Design review of an antibody Fv against UvrC

The surface this Fv covered on UvrC (excinuclease ABC subunit C, from Pseudomonadota) was a group of strands with exposed hydrophobic side chains and backbone, flanked by an acidic loop and a lysine-rich loop. All structures and changes in binding described here came from computational prediction, and none was measured.

Target: MKNSHYINGLLFRTKLFVLSILLTTSNSFSAETNLKINILNLDKPGVLYLSVCQDKESFERTVKETEEKNCIRASQEMSPQNSQTTMKLPFGEHAISLFVDFNGNKKIDKNFLGIPKEPYGFSNNVIGKMSAPKFDQAKFKILGPTSQNIKLRIGIPKQD

Starting Fv: VH: QVQLQQSGAELVKPGASVKLSCKASGYIFNLPNLQWVKQRPGQGLEWIGEISPSLDKENYNQKFKGKATLTVDTSSSTAYMQLSSLTSEDSAVYYCANLRSVDDYWGQGTTLTVSS VL: DVVMTQTPLSLPVSLGDQASISCRSSQSVDDNSWGDEFHWYLQKPGQSPKLLIYKISKANSGVPDRFSGSGSGTDFTLKISRVEAEDLGVYFCSQGNPFTRTFGGGTKLEIK

The predicted pose of the binder on its target:
């Protein structure tokens, strides 16, 4: 008549062991490092607006729509003499989209064909032909201190 | 899932300082900005400011510059707000939040009472 | 500095009534992800605020169809076609971008 007591004791011990393993594994997620972003060919002062996304859905939603979920959004005043920004990011995959606002309206304006009127750029300097580049083209992996040199473009980009 | 767990209620005297905490879980702490919001009884919500852990940058509502100081400890995924030179007008519920254009997450709030 | 003015401050209703809440901003809203965005929040009794309507007219996940948002420029309206008990609480309008926020003073929806 004591089999239920032993069974309960054993299950209690195994639950504690599993909980301990889960606690120890969760402590490994805090690795982070610096990303340096250099904006190339900025020829006058403006405000940089940038988005750094962690997955395909977030990146492609950000570049196609004005909605975001898992992207960092930031702004910084820029000039030809001060066209760099640094941010701390976790290890893993990232994709950058950005534009520079020269007219102070705090938004990326598009013509009637959906093409940005302001200078814009993406990580890896990728270009979409008739649309924004996909996440797989713009993504890069952070495993340590990393730089991205992003060239500003205006209008429909020519095929490289 | 995202959780923002705030520190417990505080009862403090005028002129003191207090440091409120907001512990985050269920997301990568460095990615979204974290905002702080004040709500006095019978009044609306006031945005205090935000902190970006990834940019090491704070933005404050001008009304709260010199009153509030926002910091983070990325190793513990915890945000802090220090309120200085407390007066009775600082008595309120204070929220930490992730405010996004298509989603939001809020802490449960911390009640601060400033009384002589 | 943006000022958001809500009217009325208190809106007593009977269940099943239509309710309408107005919000006026001191600055025009440009509804895009990098410009100022306009939202509605609901704070039920004893709860934190929760996003209800984003970008003027878009319902957040799980928001019933009886809620609708409209407006442009400086004038915005939240309508509830048939008020239910779960709709009671304080409604806040909000204007901002990823870097700054402003909230209205609130409208308390309550039973007559």
């Amino acid at each position: 008549m004591k089999n239920s007591h032993y069974i309960n004791g054993l299950l209690f011990r195994t639950k504690l062991f599993v909980l301990s393993i889960l606690l120890t594994t969760s402590n490994s997620f805090s690795a982070e490092t610096n990303l340096k972003i250099n904006i190339l060919n900025l020829d006058k002062p403006g405000v940089l607006y940038l988005s750094v996304c962690q997955d395909k859905e977030s990146f492609e939603r950000t570049v196609k729509e004005t909605e975001e979920k898992n992207c960092i959004r930031a702004s910084q005043e820029m000039s030809p003499q001060n066209s760099q920004t640094t941010m701390k990011l976790p290890f893993g995959e990232h994709a950058i989209s950005l534009f520079v606002d020269f007219n102070g309206n705090k938004k990326i304006d598009k013509n009637f064909l959906g093409i940005p009127k302001e200078p814009y750029g993406f990580s890896n300097n990728v270009i979409g032909k008739m649309s924004a580049p996909k996440f797989d083209q713009a993504k890069f992996k952070i495993l340590g201190p990393t730089s991205q040199n992003i060239k500003l473009r205006i209008g429909i980009p020519k095929q490289d | 899932q995202v959780q923002l767990q705030q520190s417990g209620a505080e009862l403090v005297k005028p002129g003191a300082s207090v440091k409120l905490s907001c512990k985050a879980s269920g997301y990568i702490f460095n990615l979204p900005n974290l905002q702080w919001v004040k709500q006095r009884p019978g009044q609306g919500l006031e945005w205090i400011g935000e902190i970006s852990p990834s940019l090491d940058k704070e933005n404050y509502n001008q009304k709260f510059k010199g009153k509030a100081t926002l910091t983070v400890d990325t190793s513990s995924s915890t945000a802090y707000m220090q309120l200085s030179s407390l007066t009775s007008e600082d008595s309120a519920v204070y929220y930490c939040a992730n405010l996004r254009s298509v989603d939001d997450y809020w802490g449960q709030g911390t009640t601060l009472t400033v009384s002589s | 500095d943006v000022v958001m003015t809500q009217t009325p401050l208190s809106l007593p209703v009977s269940l099943g009534d239509q309710a309408s809440i107005s919000c006026r901003s001191s600055q025009s809203v440009d509804d895009n992800s990098w410009g100022d965005e306009f939202h509605w929040y609901l704070q039920k009794p004893g709860q934190s605020p929760k996003l209800l309507i984003y970008k003027i007219s878009k319902a957040n996940s799980g928001v019933p169809d009886r809620f609708s948002g409209s407006g442009s420029g400086t004038d915005f309206t939240l309508k509830i076609s048939r008020v239910e008990a779960e709709d009671l609480g304080v409604y806040f309008c909000s204007q901002g971008n990823p870097f700054t926020r402003t909230f209205g003073g609130g409208t308390k929806l309550e039973i007559k």

Binder residues are marked HC (heavy chain) or LC (light chain), and unmarked residues belong to the target. Numbering is sequential along each chain, with no antibody scheme applied. Each mutant was made from the current lead, initially the starting Fv, and compared with it.

The first mutant was HC S54W/LC F99D. HC Ser54, in CDR-H2, made a backbone-to-backbone hydrogen bond with Lys88, and LC Phe99, in CDR-L3, packed against Tyr49 and Ser75. The result was a large predicted loss, with no reliable binding pose. Tryptophan may have crowded the backbone pairing, or aspartate may have been a poor replacement for aromatic packing.

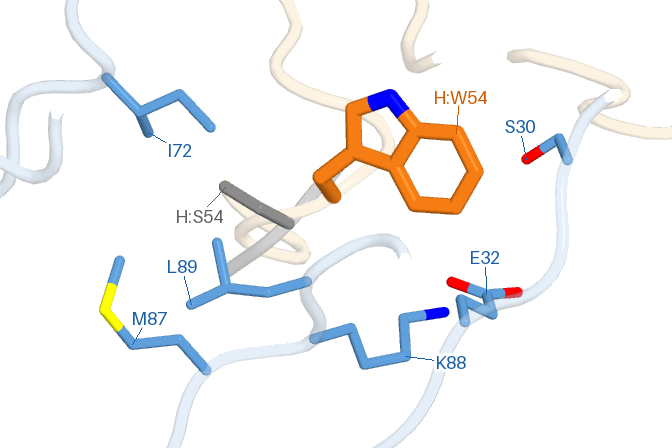
HC S54W near Ile72, Met87 and Lys88, with the old side chain gray, the new one orange and target residues blue. Throughout, dashed lines are the polar contacts of just the one model drawn; the description keeps to bonds found in a majority of the models.

In HC K57L/R100Y, the CDR-H2 lysine had donated a hydrogen bond to the Ser75 backbone, while the CDR-H3 arginine only grazed Lys69 and Asn70. This mutant underperformed badly in silico and could not be placed with confidence. A leucine side chain cannot make that hydrogen bond, although the tyrosine may have shared the blame.

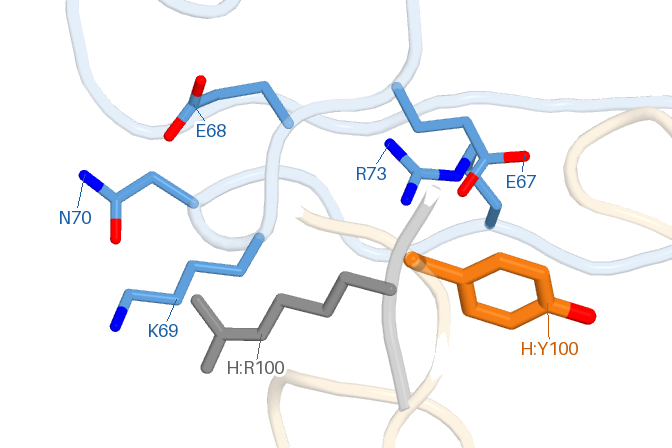
HC R100Y beside Glu68, Lys69 and Asn70.

LC W34V replaced a CDR-L1 tryptophan that lay against Tyr49, Leu50, Ser51, Arg73 and Phe99 of the target. It brought a predicted loss and left the pose uncertain. Valine was probably too small to span the patch that the indole ring had covered.

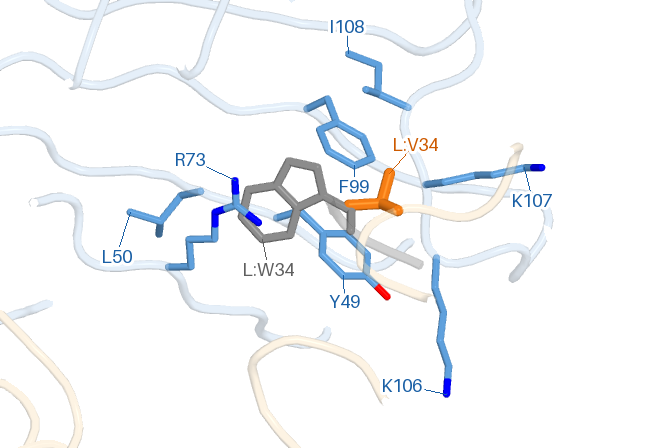
LC W34V laid onto the lead's pose, among the target's Tyr49, Leu50, Arg73 and Phe99.

HC N33S/S101R changed two lightly engaged residues: HC Asn33 brushed Arg73, and HC Ser101 brushed Glu67 and Glu68. A large predicted loss followed, again without a dependable pose. Such faint contacts did not explain it, but placing arginine near acidic residues was evidently no guarantee of a gain.

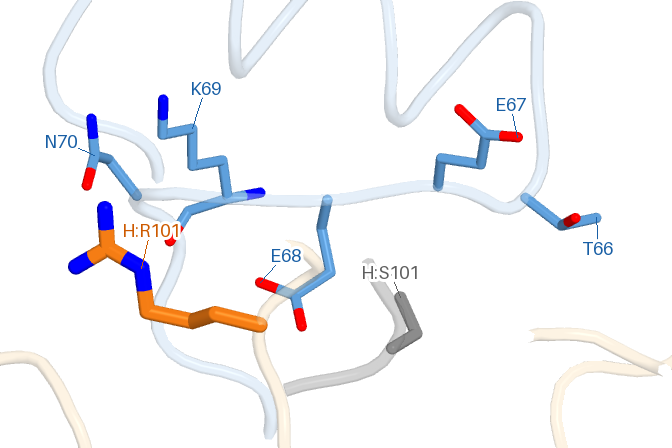
HC S101R laid onto the lead's pose, near Glu67, Glu68 and Lys69.

LC Y54N altered a framework tyrosine at the fringe of Glu67. Predicted binding was essentially unchanged, and the lead was retained. The asparagine made no steady contact. Elsewhere, HC Asn33 bonded to the Arg73 backbone and HC Ser101 settled against Glu67 and Glu68, while LC Trp34 lost Tyr49 and Leu50. The tyrosine appeared dispensable.

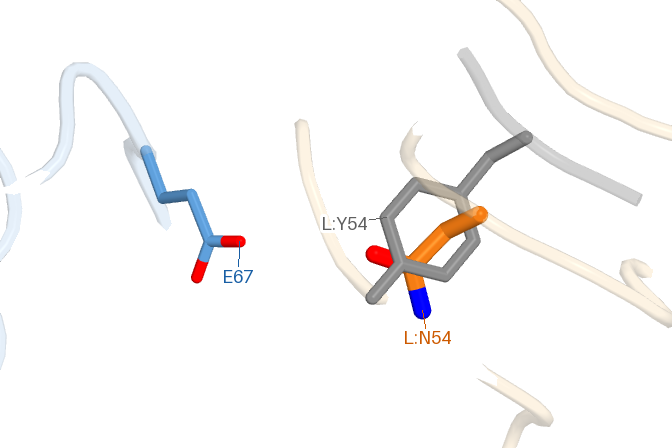
LC Y54N next to Glu67.

HC S54D changed only the serine whose backbone paired with Lys88. The predicted loss was large, and no convincing pose emerged. Aspartate can make the same backbone bond, so the side chain was the likely problem: extra size and charge may fit poorly beside Ile72 and Met87.

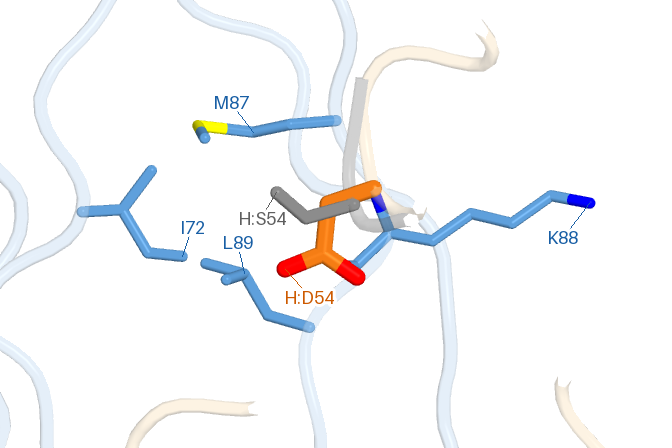
HC S54D laid onto the lead's pose, with Ile72, Met87, Lys88 and Leu89.

Next came LC E37K/N97D. LC Glu37, in CDR-L1, had minimal contact with Thr66, and LC Asn97, in CDR-L3, had no steady partner. The pair gave a large predicted gain and became the current lead. Direct contacts did not account for this, since LC Lys37 still only skimmed Thr66 and LC Asp97 remained unpaired. Longer-range charge matching was plausible, with lysine near the acidic Glu65 to Glu68 loop and aspartate toward the basic residues, but neither substitution was tested alone.

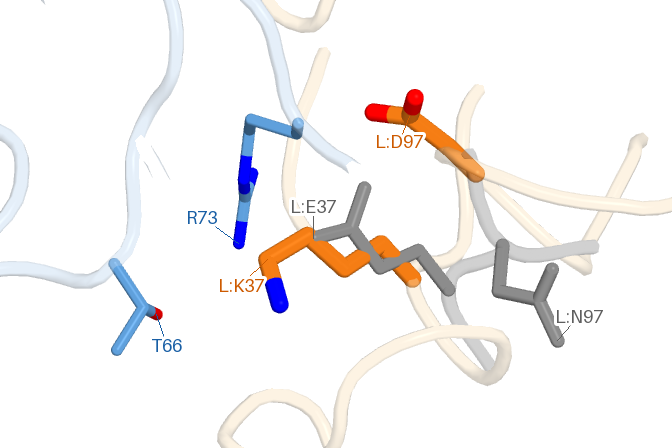
LC E37K/N97D with Thr66 and Arg73.

HC L31Y/D103L replaced a CDR-H1 leucine resting on Gln54, Ile72 and Pro90, and a CDR-H3 aspartate just within reach of Lys69. It underperformed the current lead by a wide margin in silico. HC Tyr31 kept the leucine's partners, added Asn70 and Cys71 and hydrogen-bonded to Gln54, while HC Leu103 packed against Lys69. However, the pose shifted, separating HC Ile28 from Pro90 and bringing HC Arg100 close to Arg73. That repulsion, or removal of an acid near Lys69, may have outweighed the added packing.

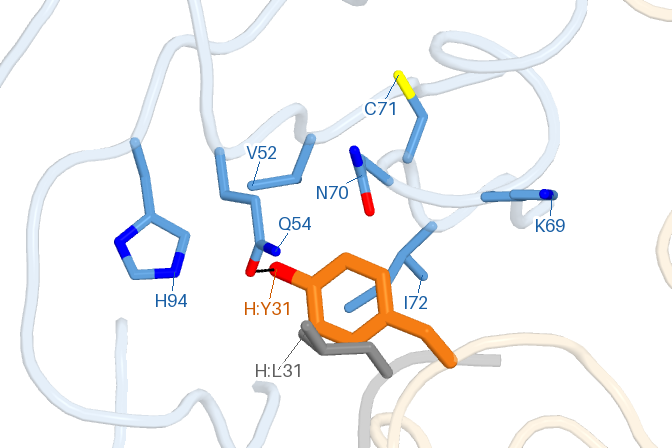
HC L31Y among Gln54, Asn70, Cys71 and Ile72.

HC S52Q lengthened a CDR-H2 residue that had no consistent contact with the target. It outperformed the current lead in silico and replaced it. The glutamine packed against Ala74 and hydrogen-bonded to the Ser75 backbone, probably reaching a strand that serine was too short to engage. As the pose adjusted, HC Phe29 met Ile72, and HC Asn30 and HC Asn33 bonded to the backbones of Ser30 and Arg73, respectively. HC Ile28 left Pro90, and HC Leu31 left Gln54 and Ile72.

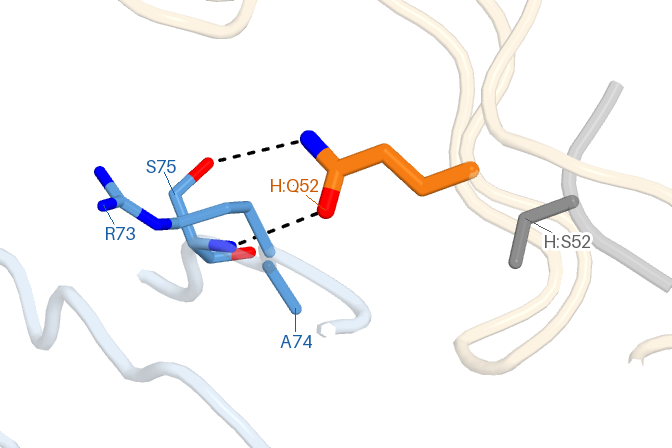
HC S52Q alongside Arg73, Ala74 and Ser75.

HC N30I replaced the CDR-H1 asparagine that now bonded to the Ser30 backbone and leaned on Glu32. The prediction was level with the current lead, which stayed in place. Isoleucine packed against the same two residues without the hydrogen bond, suggesting that nonpolar contact could stand in for it.

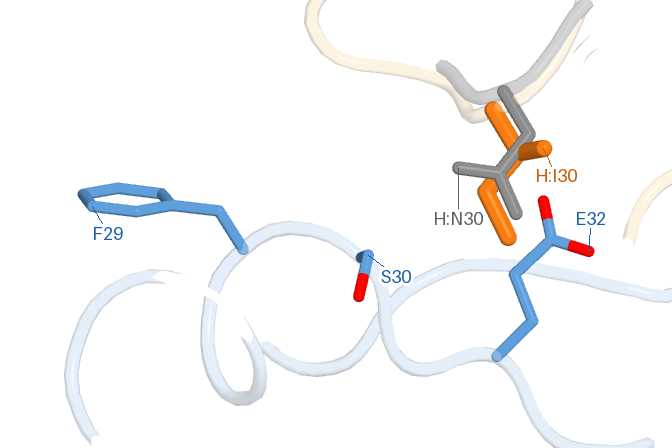
HC N30I near Phe29, Ser30 and Glu32 of the target.

HC N30L put leucine in place of that same asparagine, next to Ser30 and Glu32. This produced a predicted gain and a new lead. Leucine packed against Glu32, Lys88, Leu89 and Pro90, and the pose shifted to restore HC Ile28 on Pro90 and HC Leu31 on Gln54 and Ile72. HC Phe29 and HC Asn33 lost their recent contacts, and HC Gln52 exchanged its backbone partner from Ser75 to Arg73. Since isoleucine had been neutral, shape probably mattered: leucine branches farther from the backbone and may reach this strand more easily.

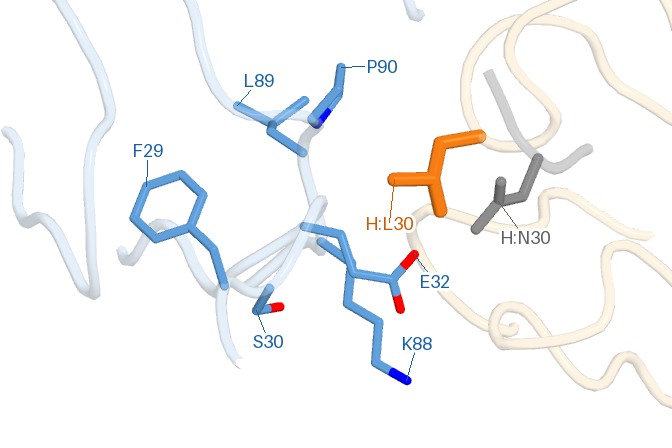
HC N30L with Glu32, Lys88, Leu89 and Pro90.

In HC Q52M/S101H, the glutamine had been bonded to the Arg73 backbone and the serine had lightly touched Glu67. The mutant underperformed in silico. Methionine packed against Ala74 without a hydrogen bond, and histidine only grazed Glu68 and Arg73. The pose moved, adding some contacts but costing LC Asn32 its packing on Lys107 and LC Ser33 its backbone bond to Arg73. Loss of the glutamine's amide was a plausible cause, though histidine could also have contributed.

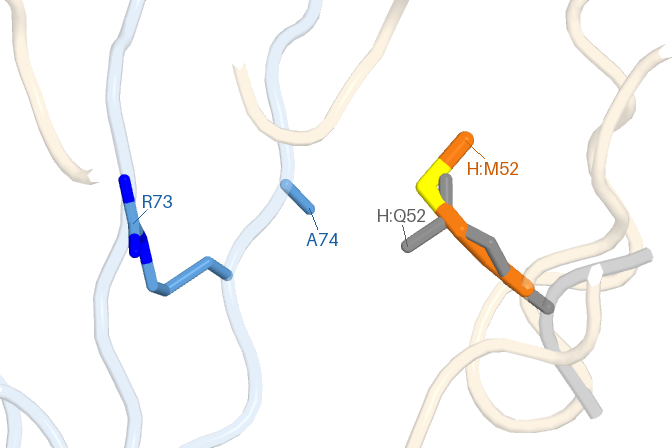
HC Q52M beside Arg73 and Ala74.

HC K57R/LC P98L changed the lysine bonded to the Ser75 backbone and a CDR-L3 proline lying against Arg73. Predicted binding held steady, and neither substitution was carried forward. Arginine kept the Ser75 bond and added one to Gln76, and leucine still packed against Arg73, but LC Ser33 lost its backbone bond to that residue. Both replacements preserved their predecessors' roles, which probably explained the tolerance.

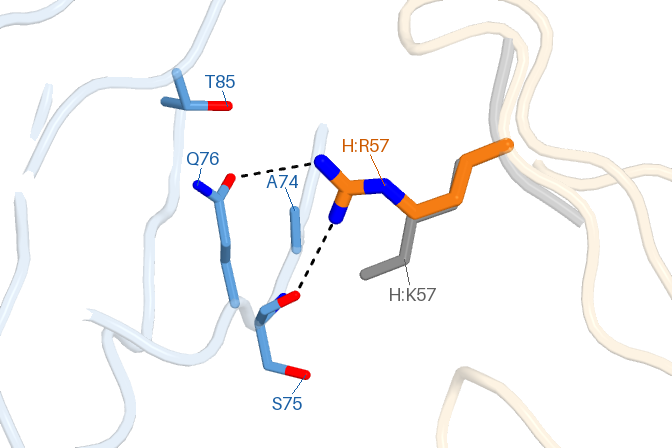
HC K57R near Ser75, Gln76 and Thr85.

HC S54K/LC F99L replaced the serine that paired with Lys88 and now also touched Ile72, along with the phenylalanine now lying across Arg73, Ala74 and Ser75. The predicted loss was large. Lysine kept the serine's contacts and formed a salt bridge with Glu32, whereas leucine made only glancing contact with Tyr49 and Ser75. The pose shifted, and despite some new hydrogen bonds, HC Leu30 lost Glu32 and Lys88, and HC Ile28 lost Pro90. The longer lysine may have displaced CDR-H1, the missing ring may have loosened CDR-L3, or both.

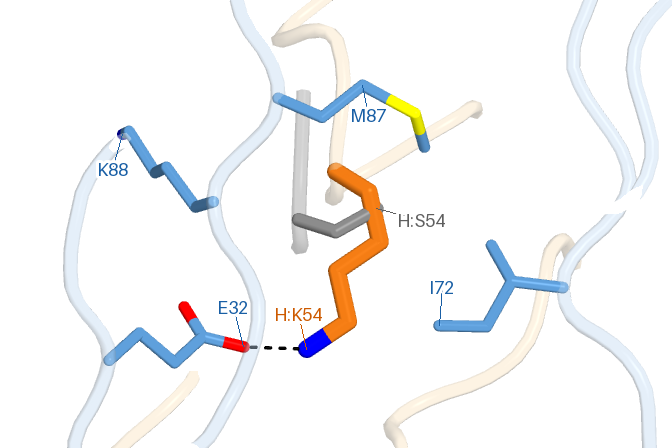
HC S54K with Glu32, Ile72, Met87 and Lys88.

The best design overall therefore carried HC N30L/S52Q and LC E37K/N97D. It showed a large predicted gain over the starting Fv and a confidently modelled interface, in which LC Asp97 now formed a salt bridge with Lys106.

Final Fv: VH: QVQLQQSGAELVKPGASVKLSCKASGYIFLLPNLQWVKQRPGQGLEWIGEIQPSLDKENYNQKFKGKATLTVDTSSSTAYMQLSSLTSEDSAVYYCANLRSVDDYWGQGTTLTVSS VL: DVVMTQTPLSLPVSLGDQASISCRSSQSVDDNSWGDKFHWYLQKPGQSPKLLIYKISKANSGVPDRFSGSGSGTDFTLKISRVEAEDLGVYFCSQGDPFTRTFGGGTKLEIK

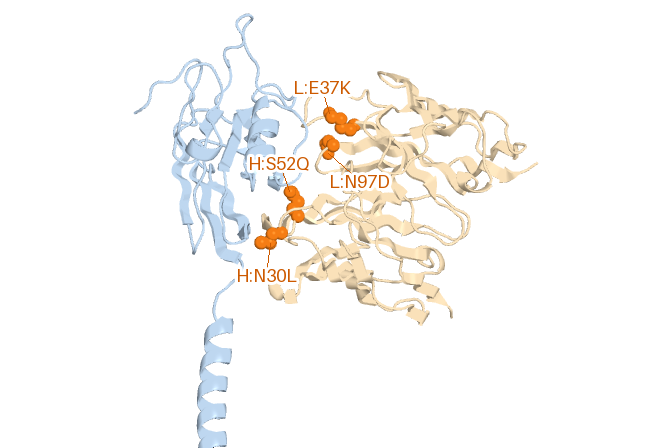
The final complex, with the target pale blue, the binder pale orange and side chains that differ from the start as orange spheres.

On this target, the predictions favored nonpolar packing at two sites, with backbone hydrogen bonds between them. LC Trp34 supplied a broad aromatic face for Tyr49, Leu50, Arg73 and the target's Phe99. HC Ile28, Leu30 and Leu31 covered the region around Pro90 and Ile72, with leucine preferred over isoleucine or asparagine at HC 30. The exposed backbone from Arg73 to Ser75 suited long polar side chains: glutamine at HC 52, and lysine or arginine at HC 57. Lysine at LC 37 and aspartate at LC 97 were favored as a pair, in keeping with the charges of the flanking loops.

The predictions argued against shrinking LC Trp34 and against a larger or charged residue at HC 54, where serine suited the backbone pairing with Lys88. LC Phe99 also seemed worth keeping, although it was only ever changed together with HC 54. Extra contacts, even a salt bridge, were a poor trade in mutants that disturbed the existing packing or brought like charges together.